The starting design was an 87-residue minibinder modelled against a LasR-specific antiactivator QslA domain-containing protein. Every structure and outcome here was computed, with no affinity measurements behind them.

Target sequence: MDQNYISIPAADGCPSLLTPWGNEFASMIERGVQCAQAWLDTSNEIPLWWELAQARKTFPVGDCQDAFEAGFLLRIQQRLSSVSPSPNQS

Starting binder sequence: MSEKEKEKMAKLVVKILKDFFREQLEIIKKGKLTKEEKLEGVEWNKKFMKLFSKVLIAEYGLEKHAKKIEKILNDFYKEQKKEIENN

The predicted pose of the binder on its target:
């Protein structure tokens, strides 16, 4: 088995999405996804940008922050894609 | 998709993103943030709109509409910035 990249789980009827990050960043990706999911699940008095900016500050600058951000934004993207109607693929 | 269907989808992509980021702007405006922090939020909204629009354009095969979509979203960013600067 020669898989180098981490996927985020399927959500909102959207499939699992591959990331460009390897296993050493799996926990950072997962934390990003979980943070975005929690934000989506709550009534929002906090803007998206503030939530991401505050949460990523707790991680070392570099690949850790970038992996966290990737997981976070991919989860938000799944929500945005889920509200778009599917095009007929013809 | 027909070109007519792609044009309709391009308008929908813009609507989805504008609706989402209109809501984000309203949350920013009612928060207890300084004007500088609100303007920072508007700059992040621009970054997010750019990122999410590129993904949606690719998903629906809207590459020929990308420049128009991006212009509309950039004009929307300028409106958001102006709303904060004028309050």
């Amino acid at each position: 088995m020669d898989q180098n990249y981490i996927s985020i789980p399927a959500a909102d009827g959207c499939p699992s999405l591959l990331t460009p990050w390897g296993n050493e960043f799996a926990s950072m990706i997962e934390r990003g996804v979980q943070c975005a999911q929690a934000w989506l699940d709550t009534s929002n008095e906090i803007p998206l940008w503030w939530e991401l900016a505050q949460a990523r500050k707790t991680f070392p600058v570099g690949d850790c922050q970038d992996a966290f951000e990737a997981g976070f934004l991919l989860r938000i993207q799944q929500r945005l894609s889920s509200v778009s109607p599917s095009p007929n693929q013809s | 998709m027909s070109e007519k269907e792609k044009e309709k989808m391009a308008k929908l992509v813009v609507k989805i993103l504008k609706d989402f980021f209109r809501e984000q702007l309203e949350i920013i405006k009612k928060g207890k943030l300084t004007k500088e922090e609100k303007l920072e939020g508007v700059e992040w909204n621009k970054k997010f709109m750019k990122l999410f629009s590129k993904v949606l354009i690719a998903e629906y095969g809207l590459e020929k509409h990308a420049k128009k979509i991006e212009k509309i979203l950039n004009d929307f960013y300028k409106e958001q910035k102006k709303e904060i600067e004028n309050n």

The binder laid two helices against the target. On helix 1, F20 met target W39, L48 and L80, while Q24 hydrogen-bonded to the backbone of target L48. In the following loop, L33 touched target W50. On helix 2, W44, F48, L51 and F52 covered a largely hydrophobic surface that included target W49, L73 and L80, and E59 hydrogen-bonded to target S81.

## Design 1: W44Y

Binder W44, on helix 2, rested against target W49. In the computational screen, W44Y was predicted to weaken binding, so the start remained the working design. Tyrosine still met W49, but binder I27 lost target E45. The smaller ring may have covered the target tryptophan less well.

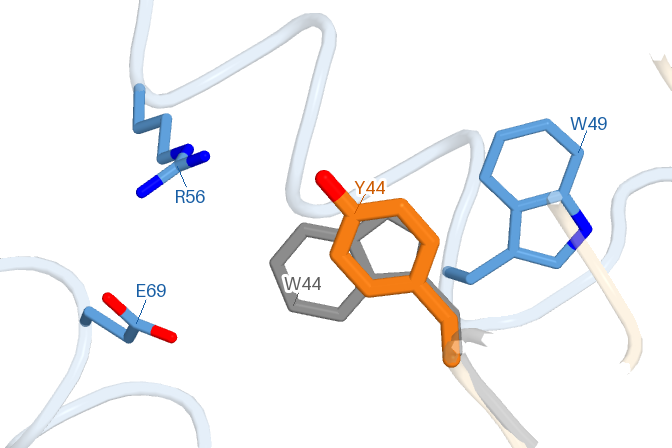
W44Y near target W49, R56 and E69, with the old side chain in gray, the new one in orange and target residues in blue. Dashes in these pictures mark polar contacts in a single prediction; a bond that most other predictions lack is treated as absent in the text.

## Design 2: F52I

Binder F52, on helix 2, contacted target I76, Q77 and L80. In predicted binding, F52I made the binder far inferior to the working design and was dropped. No reliable placement on the target emerged. A shorter, branched side chain possibly could not fill the ring's space.

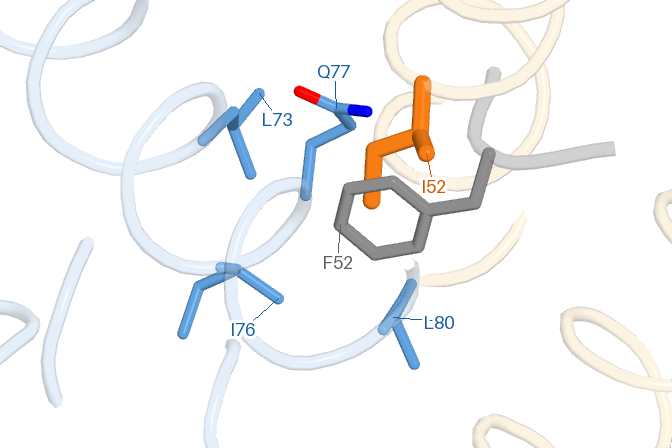
F52I with target L73, I76, Q77 and L80.

## Design 3: W44R

W44R put a positive charge in place of the binder tryptophan beside target W49. If tested, it was expected to come out behind the working design, so W44 stayed. The modelled complex was too uncertain for contacts to explain the decline.

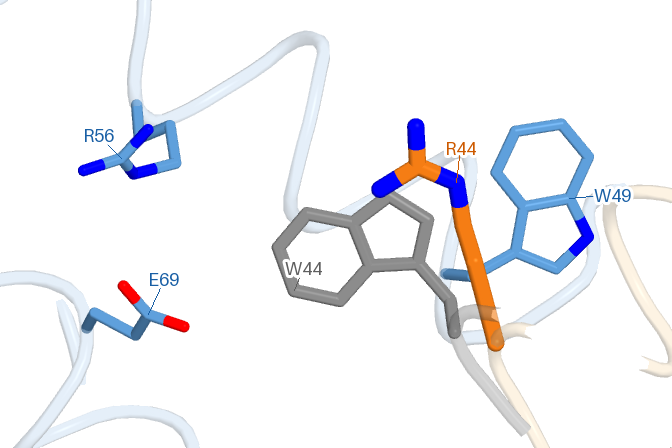
W44R with target W49, R56 and E69.

## Design 4: L51F

The change L51F was made on helix 2, where leucine touched target L73. The predicted outcome was an improvement in binding, and this became the working design. F51 kept the L73 contact, and binder M9 gained one with target P85. The broader ring probably buried more hydrophobic surface.

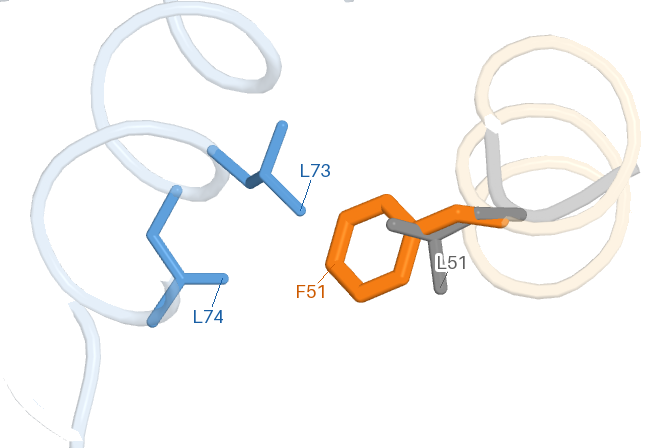
L51F beside target L73 and L74.

## Design 5: I27V

Binder I27, on helix 1, lay along the target loop from N44 to P47. Assessed computationally, I27V performed about like the working design and was not kept. Valine reached the same residues, suggesting that isoleucine's extra carbon added little.

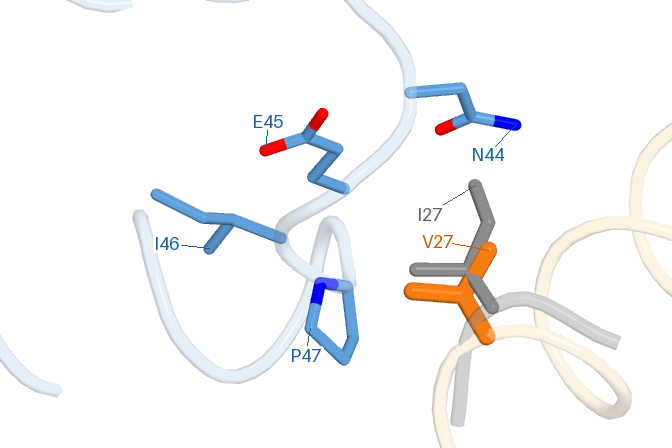
I27V along target N44, E45, I46 and P47.

## Design 6: F20L

Binder F20, on helix 1, sat among target W39, L48 and L80. The screen predicted that F20L would greatly weaken binding, and F20 was retained. The variant could not be positioned with confidence. Since leucine is also hydrophobic, the ring's size and flat shape probably mattered.

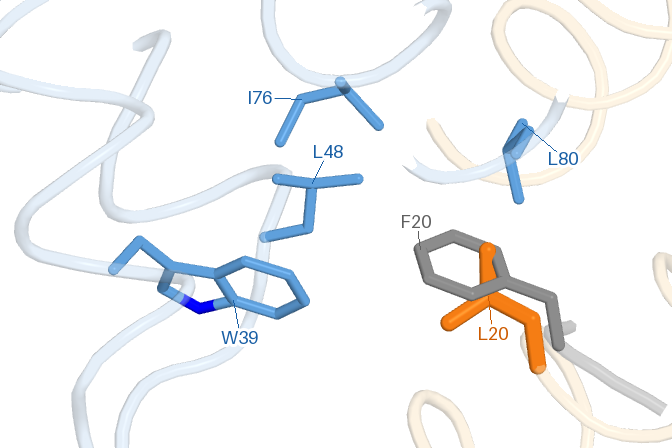
F20L among target W39, L48, I76 and L80.

## Design 7: Y60F

In the working design, Y60 on helix 2 touched target S84, P85 and P87 and hydrogen-bonded to the P85 backbone. Y60F left the binder roughly on par in predicted binding and was set aside. Phenylalanine lost the hydrogen bond and only grazed S84 and P87, so this grip on the target's tail apparently counted for little.

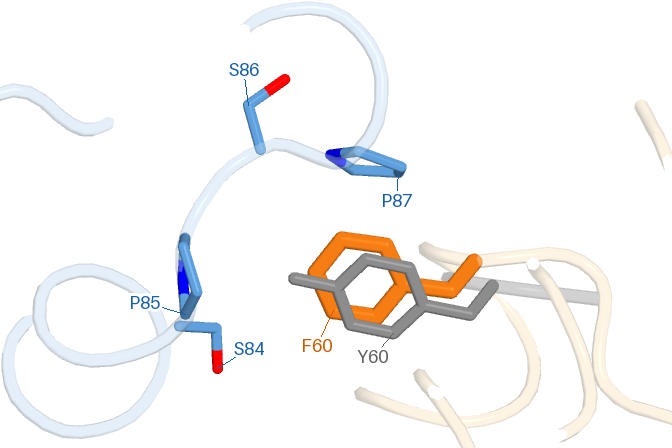
Y60F near target S84, P85, S86 and P87.

## Design 8: M9L

Binder M9, on helix 1, leaned on target P85. In a binding test, M9L was expected to finish about level with the working design, and methionine stayed. Leucine made no lasting target contact, while binder W44 picked up target R56. The contact with P85 again looked dispensable.

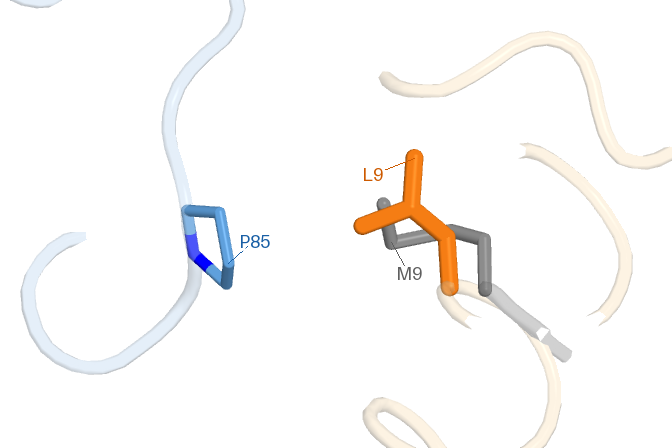
M9L near target P85.

## Design 9: F51D

The change F51D replaced the binder ring against target L73 with aspartate. The computed result was a steep decline in binding, so F51 was kept. D51 sat near the negative charge of target E69, and binder M9, I27 and Y60 lost their packing with target P85, E45 and S84, respectively. Repulsion and lost hydrophobic contact likely outweighed a new salt bridge from binder K47 to target E69.

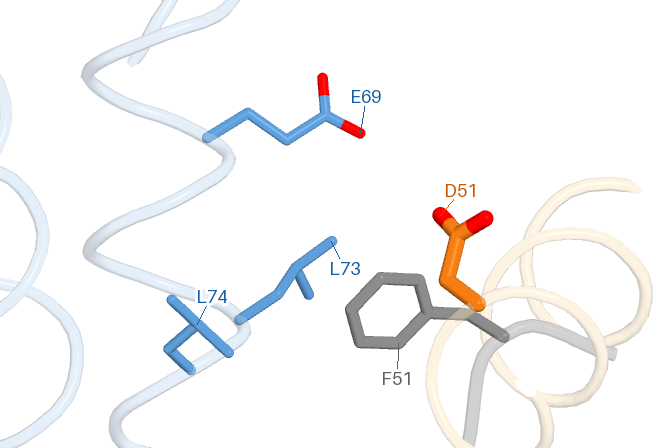
F51D with target E69, L73 and L74.

## Design 10: Q24L

Binder Q24, on helix 1, touched target W39 and hydrogen-bonded to the backbone of target L48. When modelled, Q24L underperformed the working design by a wide margin and was discarded.

Leucine touched L48, but its side chain could form no hydrogen bond. Binder F20 traded target W39 for I76, binder I27 lost target E45, and binder W44 gained target A53 and R56. The glutamine's bond may have held helix 1 in position, a job that extra packing could not replace.

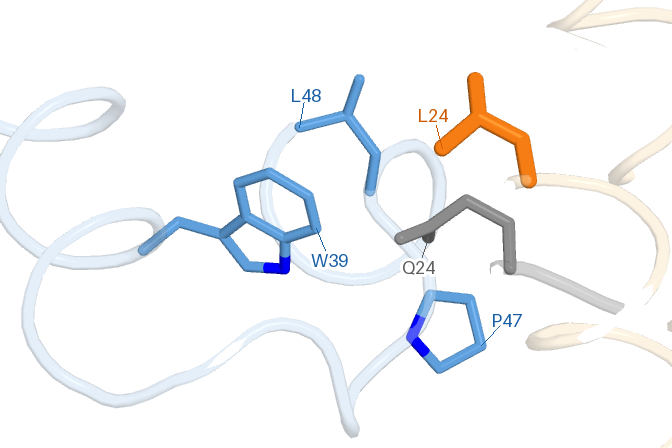
Q24L beside target W39, P47 and L48.

## Design 11: W44Y alongside F51

Binder W44 still lay against target W49 when W44Y was repeated, now with F51 present. The change was predicted to leave binding essentially unchanged and was not carried forward. Tyrosine kept W49, and binder F51 gained target L74. That contact may have offset the cost seen in design 1, suggesting that a substitution's effect can depend on its neighbours.

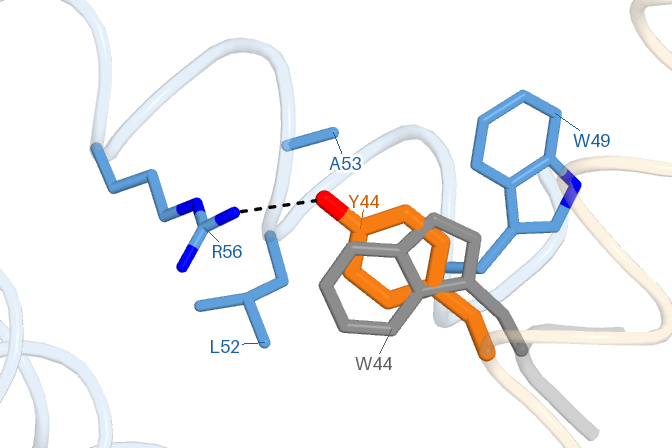
W44Y with target W49, L52, A53 and R56.

## Design 12: L33F

Binder L33, in the loop after helix 1, contacted target W50. In terms of modelled binding, L33F made the binder superior to the working design, which it replaced. The ring reached target P47 as well as W50. Elsewhere, binder W44 gained target R56, and binder Y60 no longer rested on target P85. Aromatic rings fit well against proline and tryptophan, a plausible source of the gain.

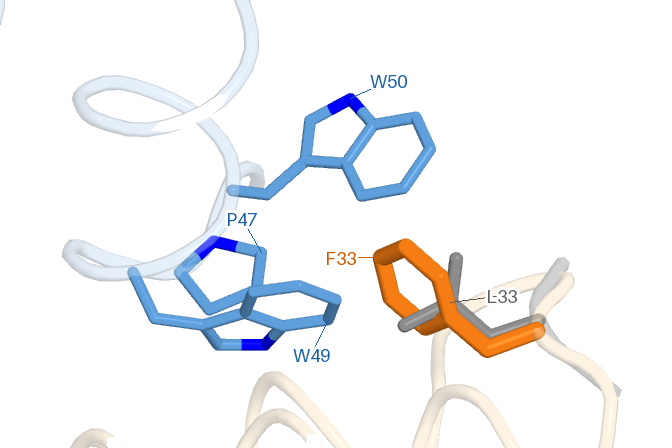
L33F beside target P47, W49 and W50.

## Design 13: F48M

Binder F48, on helix 2, met target L48, W49, L52 and L73. If tested, F48M was expected to come out roughly even with the working design, so F48 remained.

Methionine kept all those partners except L52. Binder W44 gained target L52 and A53, binder K47 formed a salt bridge with target E69, and binder F20 lost target W39. A flexible hydrophobic side chain seemed sufficient, perhaps because its neighbours compensated.

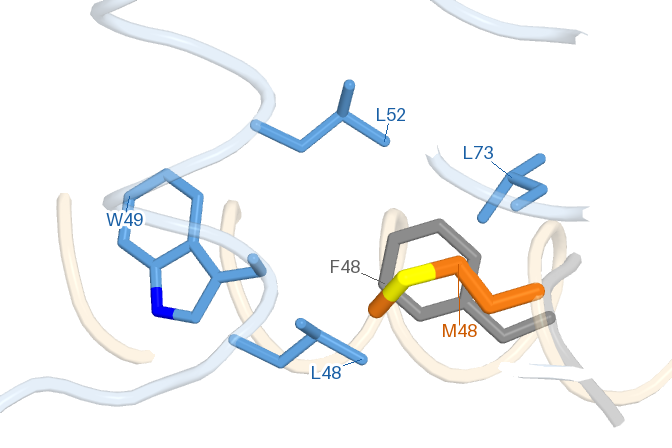
F48M among target L48, W49, L52 and L73.

## Design 14: L56F

The change L56F was made on helix 2, where leucine only brushed target Q77 and S81. Predicted binding improved, and the change joined F33 and F51 in the working design. F56 settled against target L80 and S81, and binder I16 also reached L80. The larger side chain probably filled a gap that leucine had left.

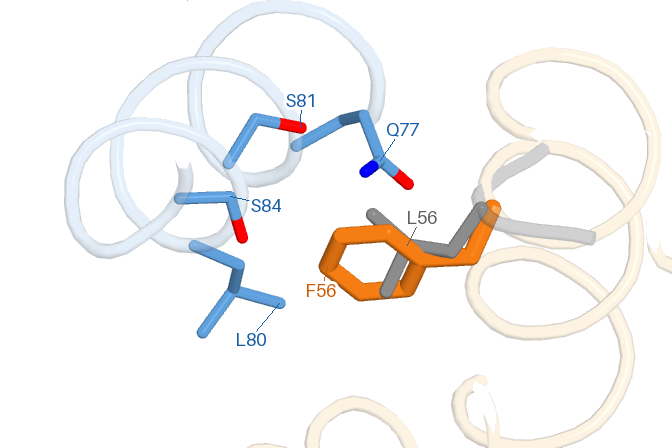
L56F with target Q77, L80, S81 and S84.

## Design 15: F51M

Binder F51 by now touched both target L73 and L74. Assessed computationally, F51M underperformed the working design and was dropped. Methionine held only L73. Together with the leucine and aspartate variants, this suggested that the patch preferred a broad hydrophobic ring.

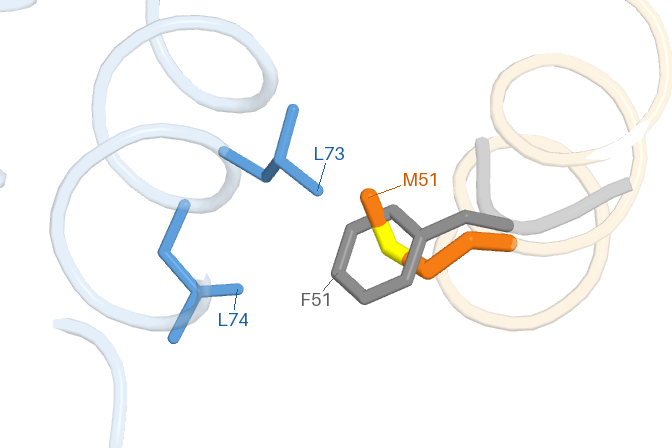
F51M beside target L73 and L74.

## Design 16: E23H

Binder E23, on helix 1, made only glancing contact with target N44. In the screen, E23H was predicted to leave binding about the same, and E23 stayed. Histidine lay against N44 and hydrogen-bonded to it. A polar contact at the rim may gain little because it replaces bonds to water.

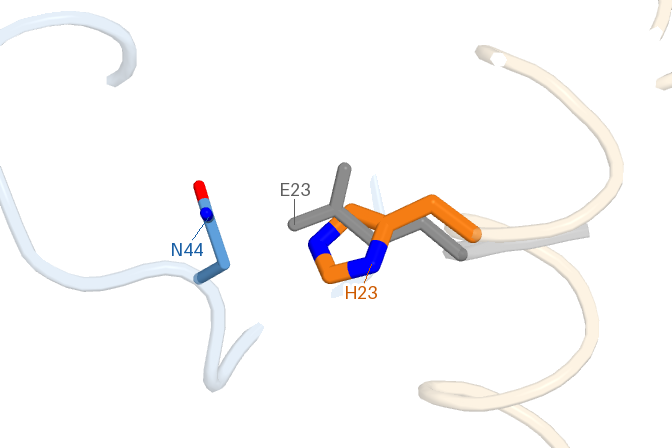
E23H next to target N44.

## The final design and the target's preferences

Design 14 was the best overall. It carried L33F, L51F and L56F and ranked far above the start in predicted binding, with a confidently modelled interface.

Final binder sequence: MSEKEKEKMAKLVVKILKDFFREQLEIIKKGKFTKEEKLEGVEWNKKFMKFFSKVFIAEYGLEKHAKKIEKILNDFYKEQKKEIENN

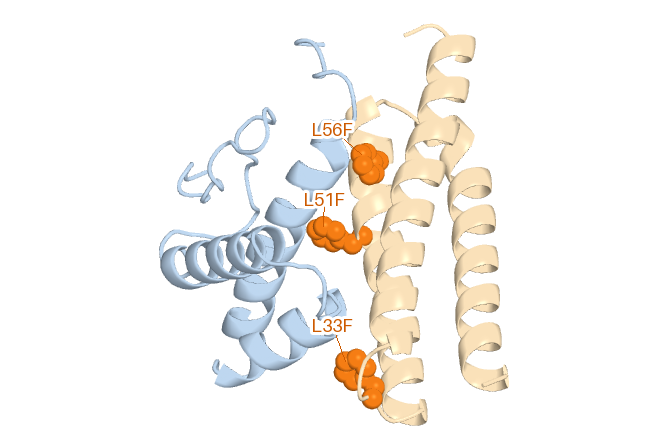
The whole final complex, with the target in pale blue, the binder in pale orange and the side chains changed by L33F, L51F and L56F as orange spheres.

The predictions favored a hydrophobic face with one well-placed polar anchor. Binder F20 and F52 appeared to carry the interface around target W39, L48, I76 and L80, together with binder Q24 and its hydrogen bond to the target L48 backbone. Phenylalanine was also preferred to leucine at binder position 33 against target P47 and W50, at 51 against target L73 and L74, and at 56 against target L80 and S81.

Binder position 44 did best with an aromatic residue beside target W49, with tryptophan more dependable than tyrosine. Position 48 accepted methionine and 27 accepted valine, while the changes tried at 9, 23 and 60 made little predicted difference. The predictions argued against smaller aliphatic side chains at binder positions 20 and 52, loss of the hydrogen bond at 24, arginine at 44, and a negative charge at 51 next to target E69.